Side-chain changes in an antibody Fv against an archaeal pectin degradation protein

The surface that this antibody Fv covers on its target, a pectin degradation protein from Archaea, is built from β-strands and the loops that join them. It combines acidic side chains and a few arginines with a nonpolar patch, and its glycines leave stretches of backbone open to a binder.

Target sequence: MNVTEWDDPDRIDDLPGGERRVLAATDELMLVHYSLEAGAEGEPHAHDETTQATFVIEGALELRGERSRTLEAGDSYVVPPGTVHGVRALEPCRVIDAFTPPLGAYTSE

Starting design: VH: EVQLVESGGGLVQPGRSLRLSCTASGFIFSLSRFSWVRQAPGKGLEWVAEIEYENLKYHTEYAESVKGRFTISRDDSKSIVYLQMNSLRTEDTALYYCTRAGPDGEPGGWYYKHTMAVWGKGTTVTVSS VL: DIQMTQSPSSVSASVGDRVTITCRASQSIGTRFNWYQQKPGKAPKLLIYAAKYLQSGVPSRFSGSGSGTDFTLTISSLQPEDFASYFCQQGYSFPLTFGGGTKVEME

This is the structural model for those sequences.
Amino acid sequence: MNVTEWDDPDRIDDLPGGERRVLAATDELMLVHYSLEAGAEGEPHAHDETTQATFVIEGALELRGERSRTLEAGDSYVVPPGTVHGVRALEPCRVIDAFTPPLGAYTSE
Amino acid sequence: EVQLVESGGGLVQPGRSLRLSCTASGFIFSLSRFSWVRQAPGKGLEWVAEIEYENLKYHTEYAESVKGRFTISRDDSKSIVYLQMNSLRTEDTALYYCTRAGPDGEPGGWYYKHTMAVWGKGTTVTVSS
Amino acid sequence: DIQMTQSPSSVSASVGDRVTITCRASQSIGTRFNWYQQKPGKAPKLLIYAAKYLQSGVPSRFSGSGSGTDFTLTISSLQPEDFASYFCQQGYSFPLTFGGGTKVEME
């Protein structure tokens, strides 16, 4: 069992318009928290083999891609491998992403 | 390869019209926003207009100097952005650049939306009697 | 409208010099701020976005800093290919606006 305290994350990345905080992870599953300012955008992309689930903790997030939707706190979505997706923070947002398998680019190195 | 290619410039008299085209390739056109930026001879850069994508209802914005005379539009099926320029004036003489006003197409990258990462080579509009 | 005041308007410099260009916004824009390089006869090229992040392919001798109203572009050791004009731009609100430009030219 891996427990990650908020103040002791696996990794913190500074982003244009936000912060990515890598939380609890195993070889099979990874949780990541994003804090985003209004107007921050993630470029549309796809994962080769990873399924991504996203949960909006607070704020309003535009999902860009195959399904185009505005999401609010409590909303979620799942992106299968190969599906193009991107996001845009319409207001300050906090979101959780879960990746299975984990994204190698986000692992501690 | 990410590209923007402008066309449709030329020499016109004041009061006449021109339509510029910007053909896009190498990125997801339907999820991109675009701007026109112009540069008068020997001068700096002036933002002219922007158009959003379908999810934002193709919302448009214009510089005050062109509002009511210029119309930005897009055809997602052809991957073309247009600038219809009516009632042209001599002060509209410039090199007109098409830009992708958003992320540069790098997968997974993060940006503020008004970062102009991709520029065409421009098309020249000369308004002269 | 947000006015972007860029200084100096021109710089005479030699290869190897440190060059500093400043830009001031007429109101706070956070870090919604970009730098562009334009060589004669060419389109502008994005150099730095969100005040401090280098665009892909931009040499590490370029750096940006600032937040709010005051922003700085620094070239730590000028190279021959860096003689160009540089423009700042705010992406905070419409109309999007550019600074007046800084021409960096050989001394």

All structures and outcomes here are computed rather than measured, with each effect judged by how a predicted interface scores against another. Binder residues carry the prefix VH or VL, and residues without a prefix belong to the target. Numbering runs sequentially along each chain and follows no antibody scheme. Each mutant is made from and compared with the reference, the best design so far, which is initially the starting design.

Mutant 1. VH G109F replaces a CDR-H3 glycine whose backbone hydrogen-bonds to the backbone of target E43. The mutant is less likely to bind, by the model, and the reference stays. No reliable binding pose emerges, so new contacts cannot be assigned. Backbone pairing needs a close approach, which a phenyl ring may obstruct.

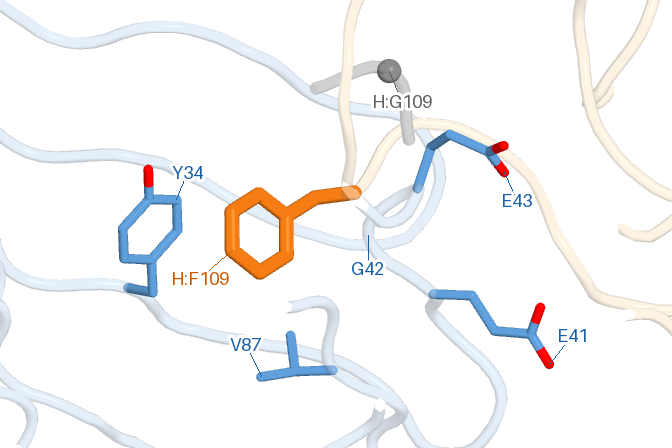
VH G109F, overlaid on the reference pose near target Y34, E41, G42, E43 and V87, with the old side chain gray, the new one orange and target residues blue. Throughout, dashed lines are the polar contacts of just the one model drawn; the text goes by what most predictions agree on, which may be fewer bonds.

Mutant 2. VH W110S is combined with VL Y53W. The CDR-H3 tryptophan lies against target L15, P16, Y34, L36, A40, E41, G42 and V87, while the CDR-L2 tyrosine hydrogen-bonds to D14 and rests on L15 and P16. The pair is expected to hurt and is dropped. The model cannot place this Fv with confidence. Serine probably leaves much of the nonpolar patch uncovered, although either change could be responsible.

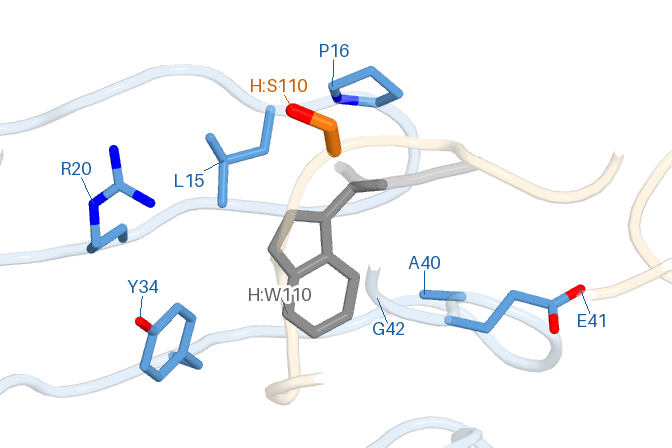
VH W110S among target L15, P16, R20, Y34, A40, E41 and G42.

Mutant 3. VL Y53V alters only the tyrosine that meets target D14, L15 and P16. The result is expected to be a weaker binder and is not kept. Its pose is uncertain, but valine has no hydroxyl to offer D14 and is probably too short to cover the leucine and proline as the ring does.

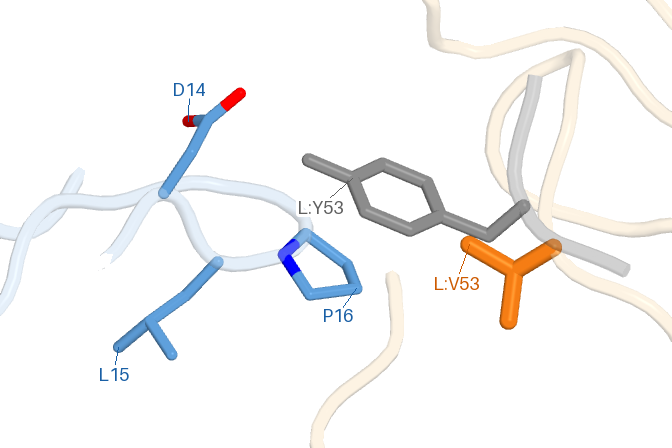
VL Y53V beside target D14, L15 and P16.

Mutant 4. VH Y112E puts an acid in place of a CDR-H3 tyrosine that sits against target G17 and hydrogen-bonds to E37. This mutant is inferior by the score, so the reference holds. The prediction gives no dependable contacts. A plausible cause is that glutamate gives up the ring's packing while bringing a negative charge close to E37.

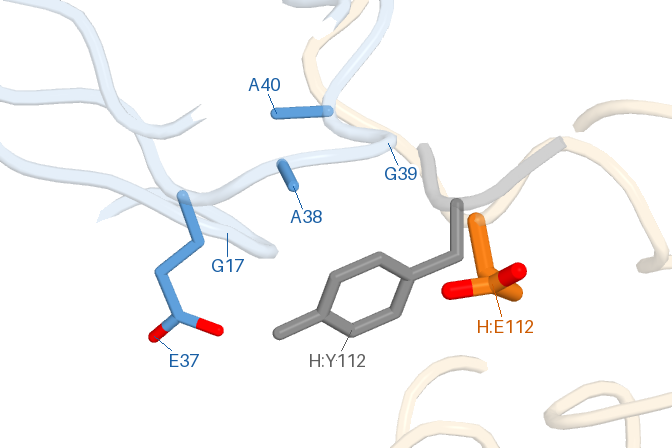
VH Y112E, overlaid on the reference pose near target G17 and E37 to A40.

Mutant 5. VH R100Q neutralizes the CDR-H3 arginine that forms a salt bridge with target E43. By the model, binding becomes less likely, and the arginine stays. The complex is too uncertain to inspect. Glutamine can donate hydrogen bonds but cannot balance a carboxylate, which suggests that the charge matters here.

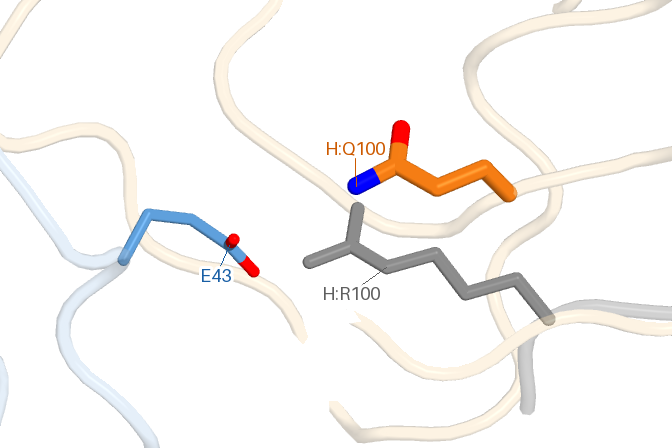
VH R100Q and target E43.

Mutant 6. VH L56F and VH Y112H change the CDR-H2 leucine that leans on target R88 and the tyrosine that contacts G17 and E37. Together they are expected to weaken binding, and neither is retained. With no trustworthy pose, the cause remains open. Phenylalanine may fit poorly beside R88, or the polar imidazole may be a poor cover for the surface around G17.

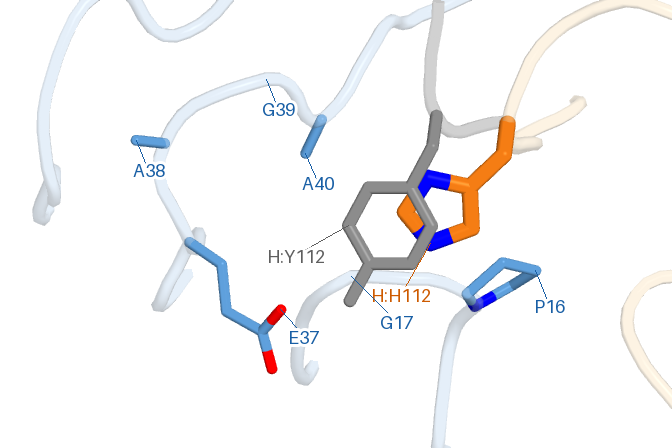
VH Y112H near target P16, G17 and E37 to A40.

Mutant 7. VH Y112H now accompanies VH P103D, which replaces a CDR-H3 proline that only grazes target E43. The combination is inferior by the score and is set aside. Again the binding geometry is unresolved. Histidine is common to this mutant and the previous one, but it is never tested alone, and the aspartate could repel E43 or loosen the loop.

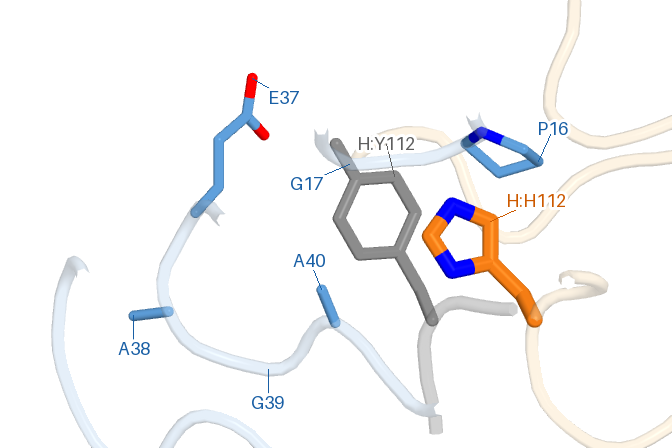
VH Y112H, with target P16, G17, E37, A38, G39 and A40.

Mutant 8. VH W110Q replaces the tryptophan on the nonpolar patch, and VL A50D replaces a CDR-L2 alanine that touches target P16. The model makes this mutant less likely to bind, leaving the reference in place. It yields no convincing arrangement of the two proteins. Both changes put polar groups where nonpolar surfaces meet, so both may pay a cost for shedding water.

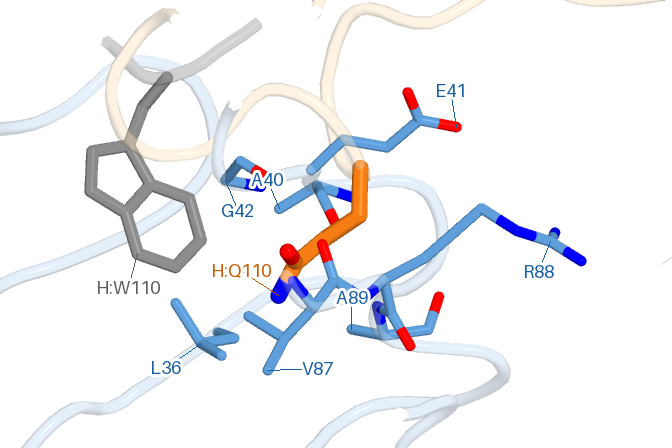
VH W110Q, overlaid on the reference pose near target L36, A40 to G42, V87 and R88.

Mutant 9. VL I29V shortens a CDR-L1 residue that has no consistent contact with the target. The mutant is about equal by the score, and the reference is unchanged. Valine makes no lasting contact either. Exchanging one β-branched hydrophobic residue for another presumably leaves the loop much as it is.

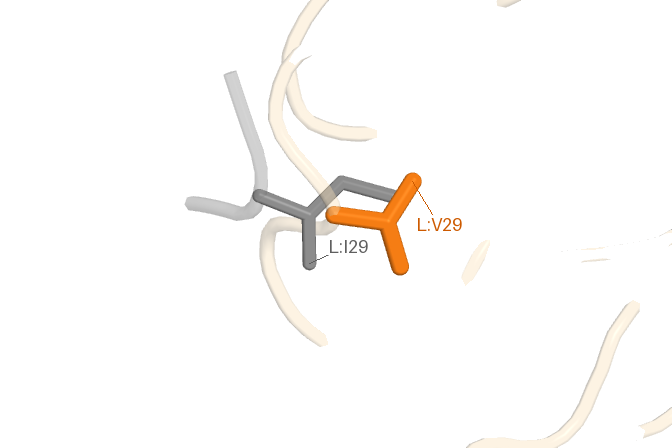
VL I29V, with no target residue near enough to be drawn.

Mutant 10. VH N55T changes a CDR-H2 asparagine that touches and hydrogen-bonds to target S68, while VH W110P changes the tryptophan that reaches from L15 to V87. A weaker binder is expected, and both changes are discarded. The new contacts cannot be read reliably. Proline removes the indole and constrains the backbone next to the residues that pair with E41 and E43, a likely penalty, although threonine may contribute.

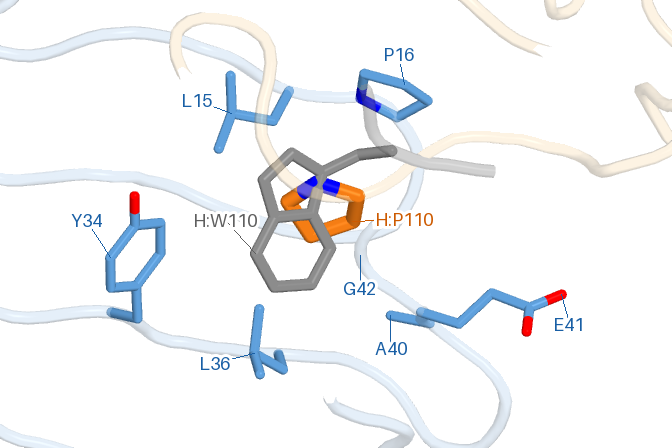
VH W110P among target L15, P16, Y34, L36 and A40 to G42.

Mutant 11. VH Y53H and VH L56V both lie in CDR-H2. The tyrosine rests on target E62 and hydrogen-bonds to E62 and R64, and the leucine contacts R88. These changes are expected to hurt and are not carried forward. The model settles on no firm pose. Shortening both side chains may leave this charged cluster without adequate partners.

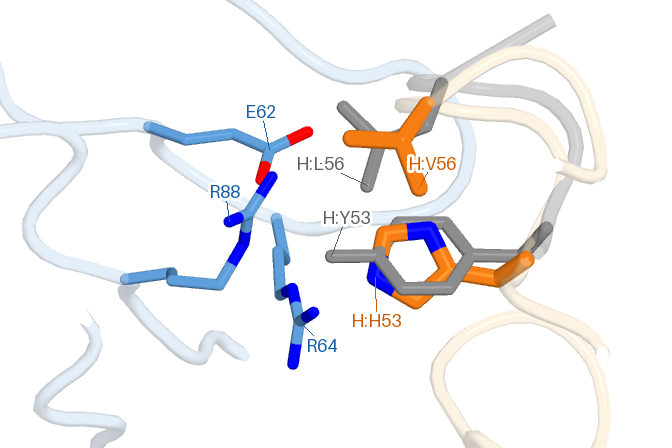
VH Y53H and VH L56V beside target E62, R64 and R88.

Mutant 12. VH Y53F removes the hydroxyl from the tyrosine that bonds to target E62 and R64, and VL K52R replaces the CDR-L2 lysine that pairs with D14. The mutant is inferior by the score, and the starting design remains the reference. Its placement on the target is doubtful. Lost hydrogen bonds or the bulkier guanidinium group could account for the result, and the two cannot be separated.

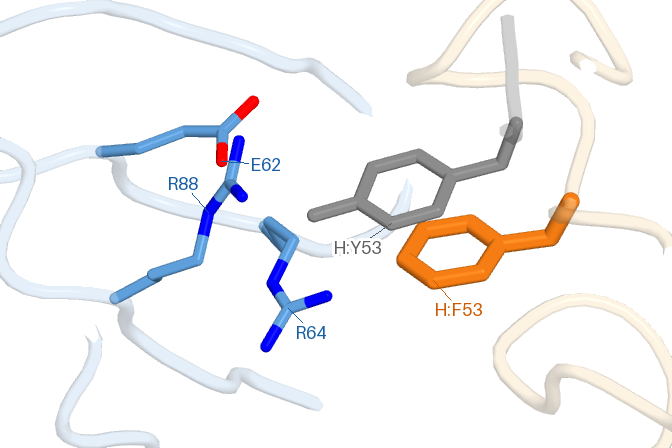
VH Y53F beside target E62, R64 and R88.

Mutant 13. VH L56H replaces the leucine against target R88, and VH Y112L replaces the tyrosine at G17 and E37. This mutant is far more likely to bind, by the model, and becomes the reference. VH H56 lies against E62 and hydrogen-bonds to both E62 and R88, while VH L112 covers P16, G17 and A40. Nearby, VH E52 gains a salt bridge with R88, VH Y53 comes to rest on R88, and the backbone of VH K113 pairs with that of G39. Histidine can both donate and accept hydrogen bonds, which may suit an acid and an arginine better than leucine, phenylalanine or valine does. Likewise, leucine may match the small nonpolar patch better than tyrosine, glutamate or histidine. The gain belongs to the pair, since neither change is tested alone.

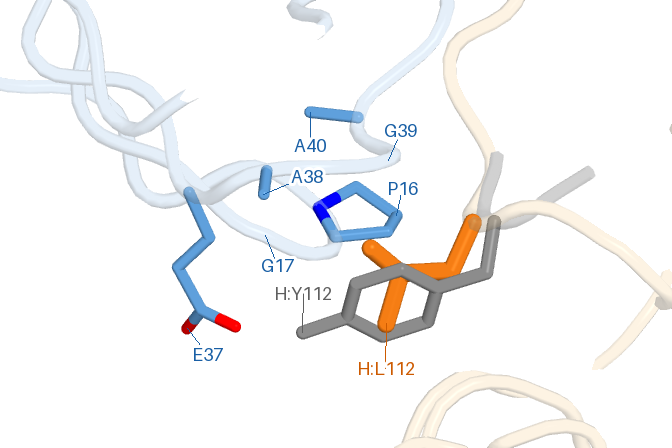
VH Y112L near target P16, G17 and E37 to A40.

Mutant 14. VL R32F replaces a CDR-L1 arginine that forms a salt bridge with target E37 and hydrogen-bonds to the backbone of A38. The mutant is expected to be a much stronger binder and takes over as the reference. VL F32 lies against G39. Elsewhere, VH W110 loses contact with A40, and VH K113 no longer sits near the like charge of R88. Glycine leaves its backbone accessible to a flat ring, and this packing, perhaps with the eased repulsion, appears to outweigh the lost polar bonds.

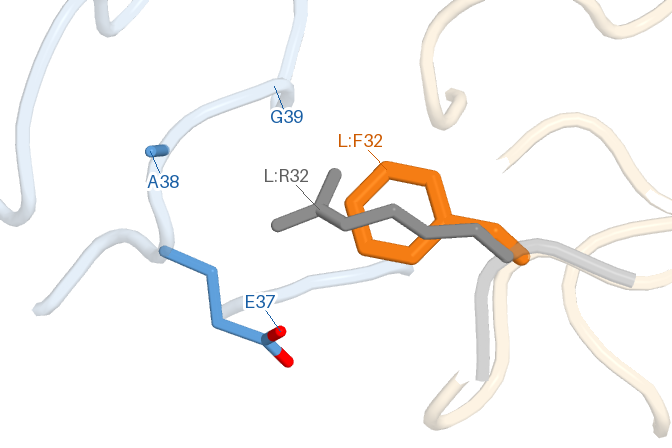
VL R32F beside target E37, A38 and G39.

Mutant 15. VH Y53T shortens the tyrosine that now touches and hydrogen-bonds to target E62 and R88, and VH A117G trims a CDR-H3 residue with no regular target contact. The pair is expected to help, and both changes enter the reference. VH T53 only brushes E62 and R88. VH I28 regains a contact with V84 seen in the starting design, and VH H56 stops packing against R88 but keeps its hydrogen bonds. These contacts do not clearly explain the gain. The histidine, absent from mutants 11 and 12, may make the tyrosine dispensable, or the glycine may let CDR-H3 settle differently.

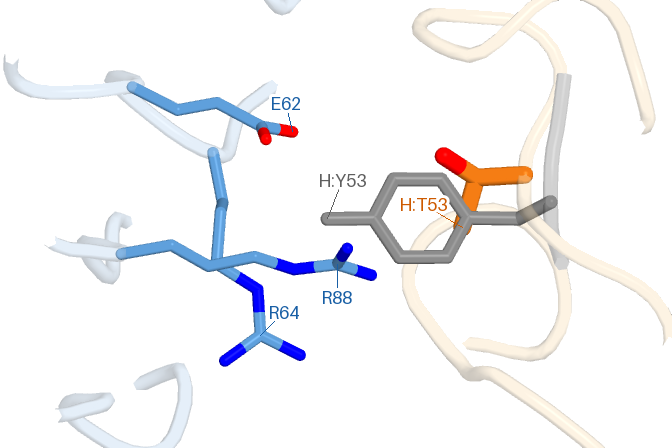
VH Y53T beside target E62, R64 and R88.

The best design overall is mutant 15, which carries VH Y53T, VH L56H, VH Y112L, VH A117G and VL R32F. It is far superior to the starting design by the score, and its interface is predicted with confidence.

Final design: VH: EVQLVESGGGLVQPGRSLRLSCTASGFIFSLSRFSWVRQAPGKGLEWVAEIETENHKYHTEYAESVKGRFTISRDDSKSIVYLQMNSLRTEDTALYYCTRAGPDGEPGGWYLKHTMGVWGKGTTVTVSS VL: DIQMTQSPSSVSASVGDRVTITCRASQSIGTFFNWYQQKPGKAPKLLIYAAKYLQSGVPSRFSGSGSGTDFTLTISSLQPEDFASYFCQQGYSFPLTFGGGTKVEME

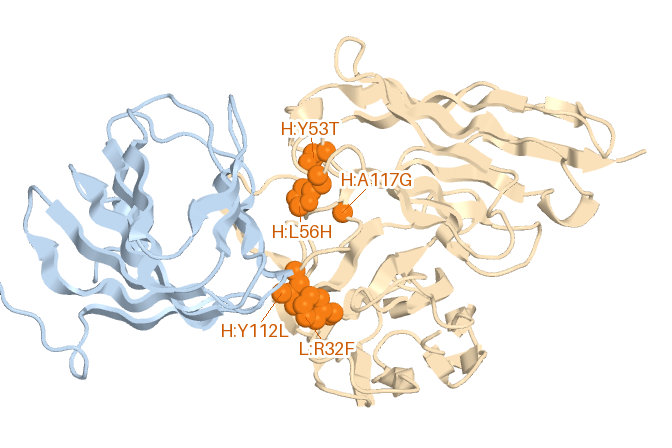
The final complex, with the target pale blue, the binder pale orange and the side chains that differ from the start as orange spheres.

The predictions favor an interface centered on CDR-H3. A large aromatic residue, VH W110, covers the patch around target L15, P16, Y34, L36 and V87, with the compact, nonpolar VH L112 beside it. VH G108, VH G109, VH Y111 and VH K113 pair with the target backbone at E43, E41 and G39. The light chain adds a flat ring, VL F32, over G39, and a ring with a hydroxyl, VL Y53, across D14, L15 and P16.

Around this center, the favored design matches charges: VH R100 with E43, VH R33 with E41, VH E52 with R88 and VL K52 with D14, though only the first is tested by a single change. VH H56 links E62 and R88 through hydrogen bonds, and in that setting a small residue is accepted at VH 53. The predictions argue against bulk at VH 109, an acid at VH 112, loss of the charge at VH 100 and a short aliphatic side chain at VL 53. They also disfavor replacing VH W110, although that evidence comes only from paired changes.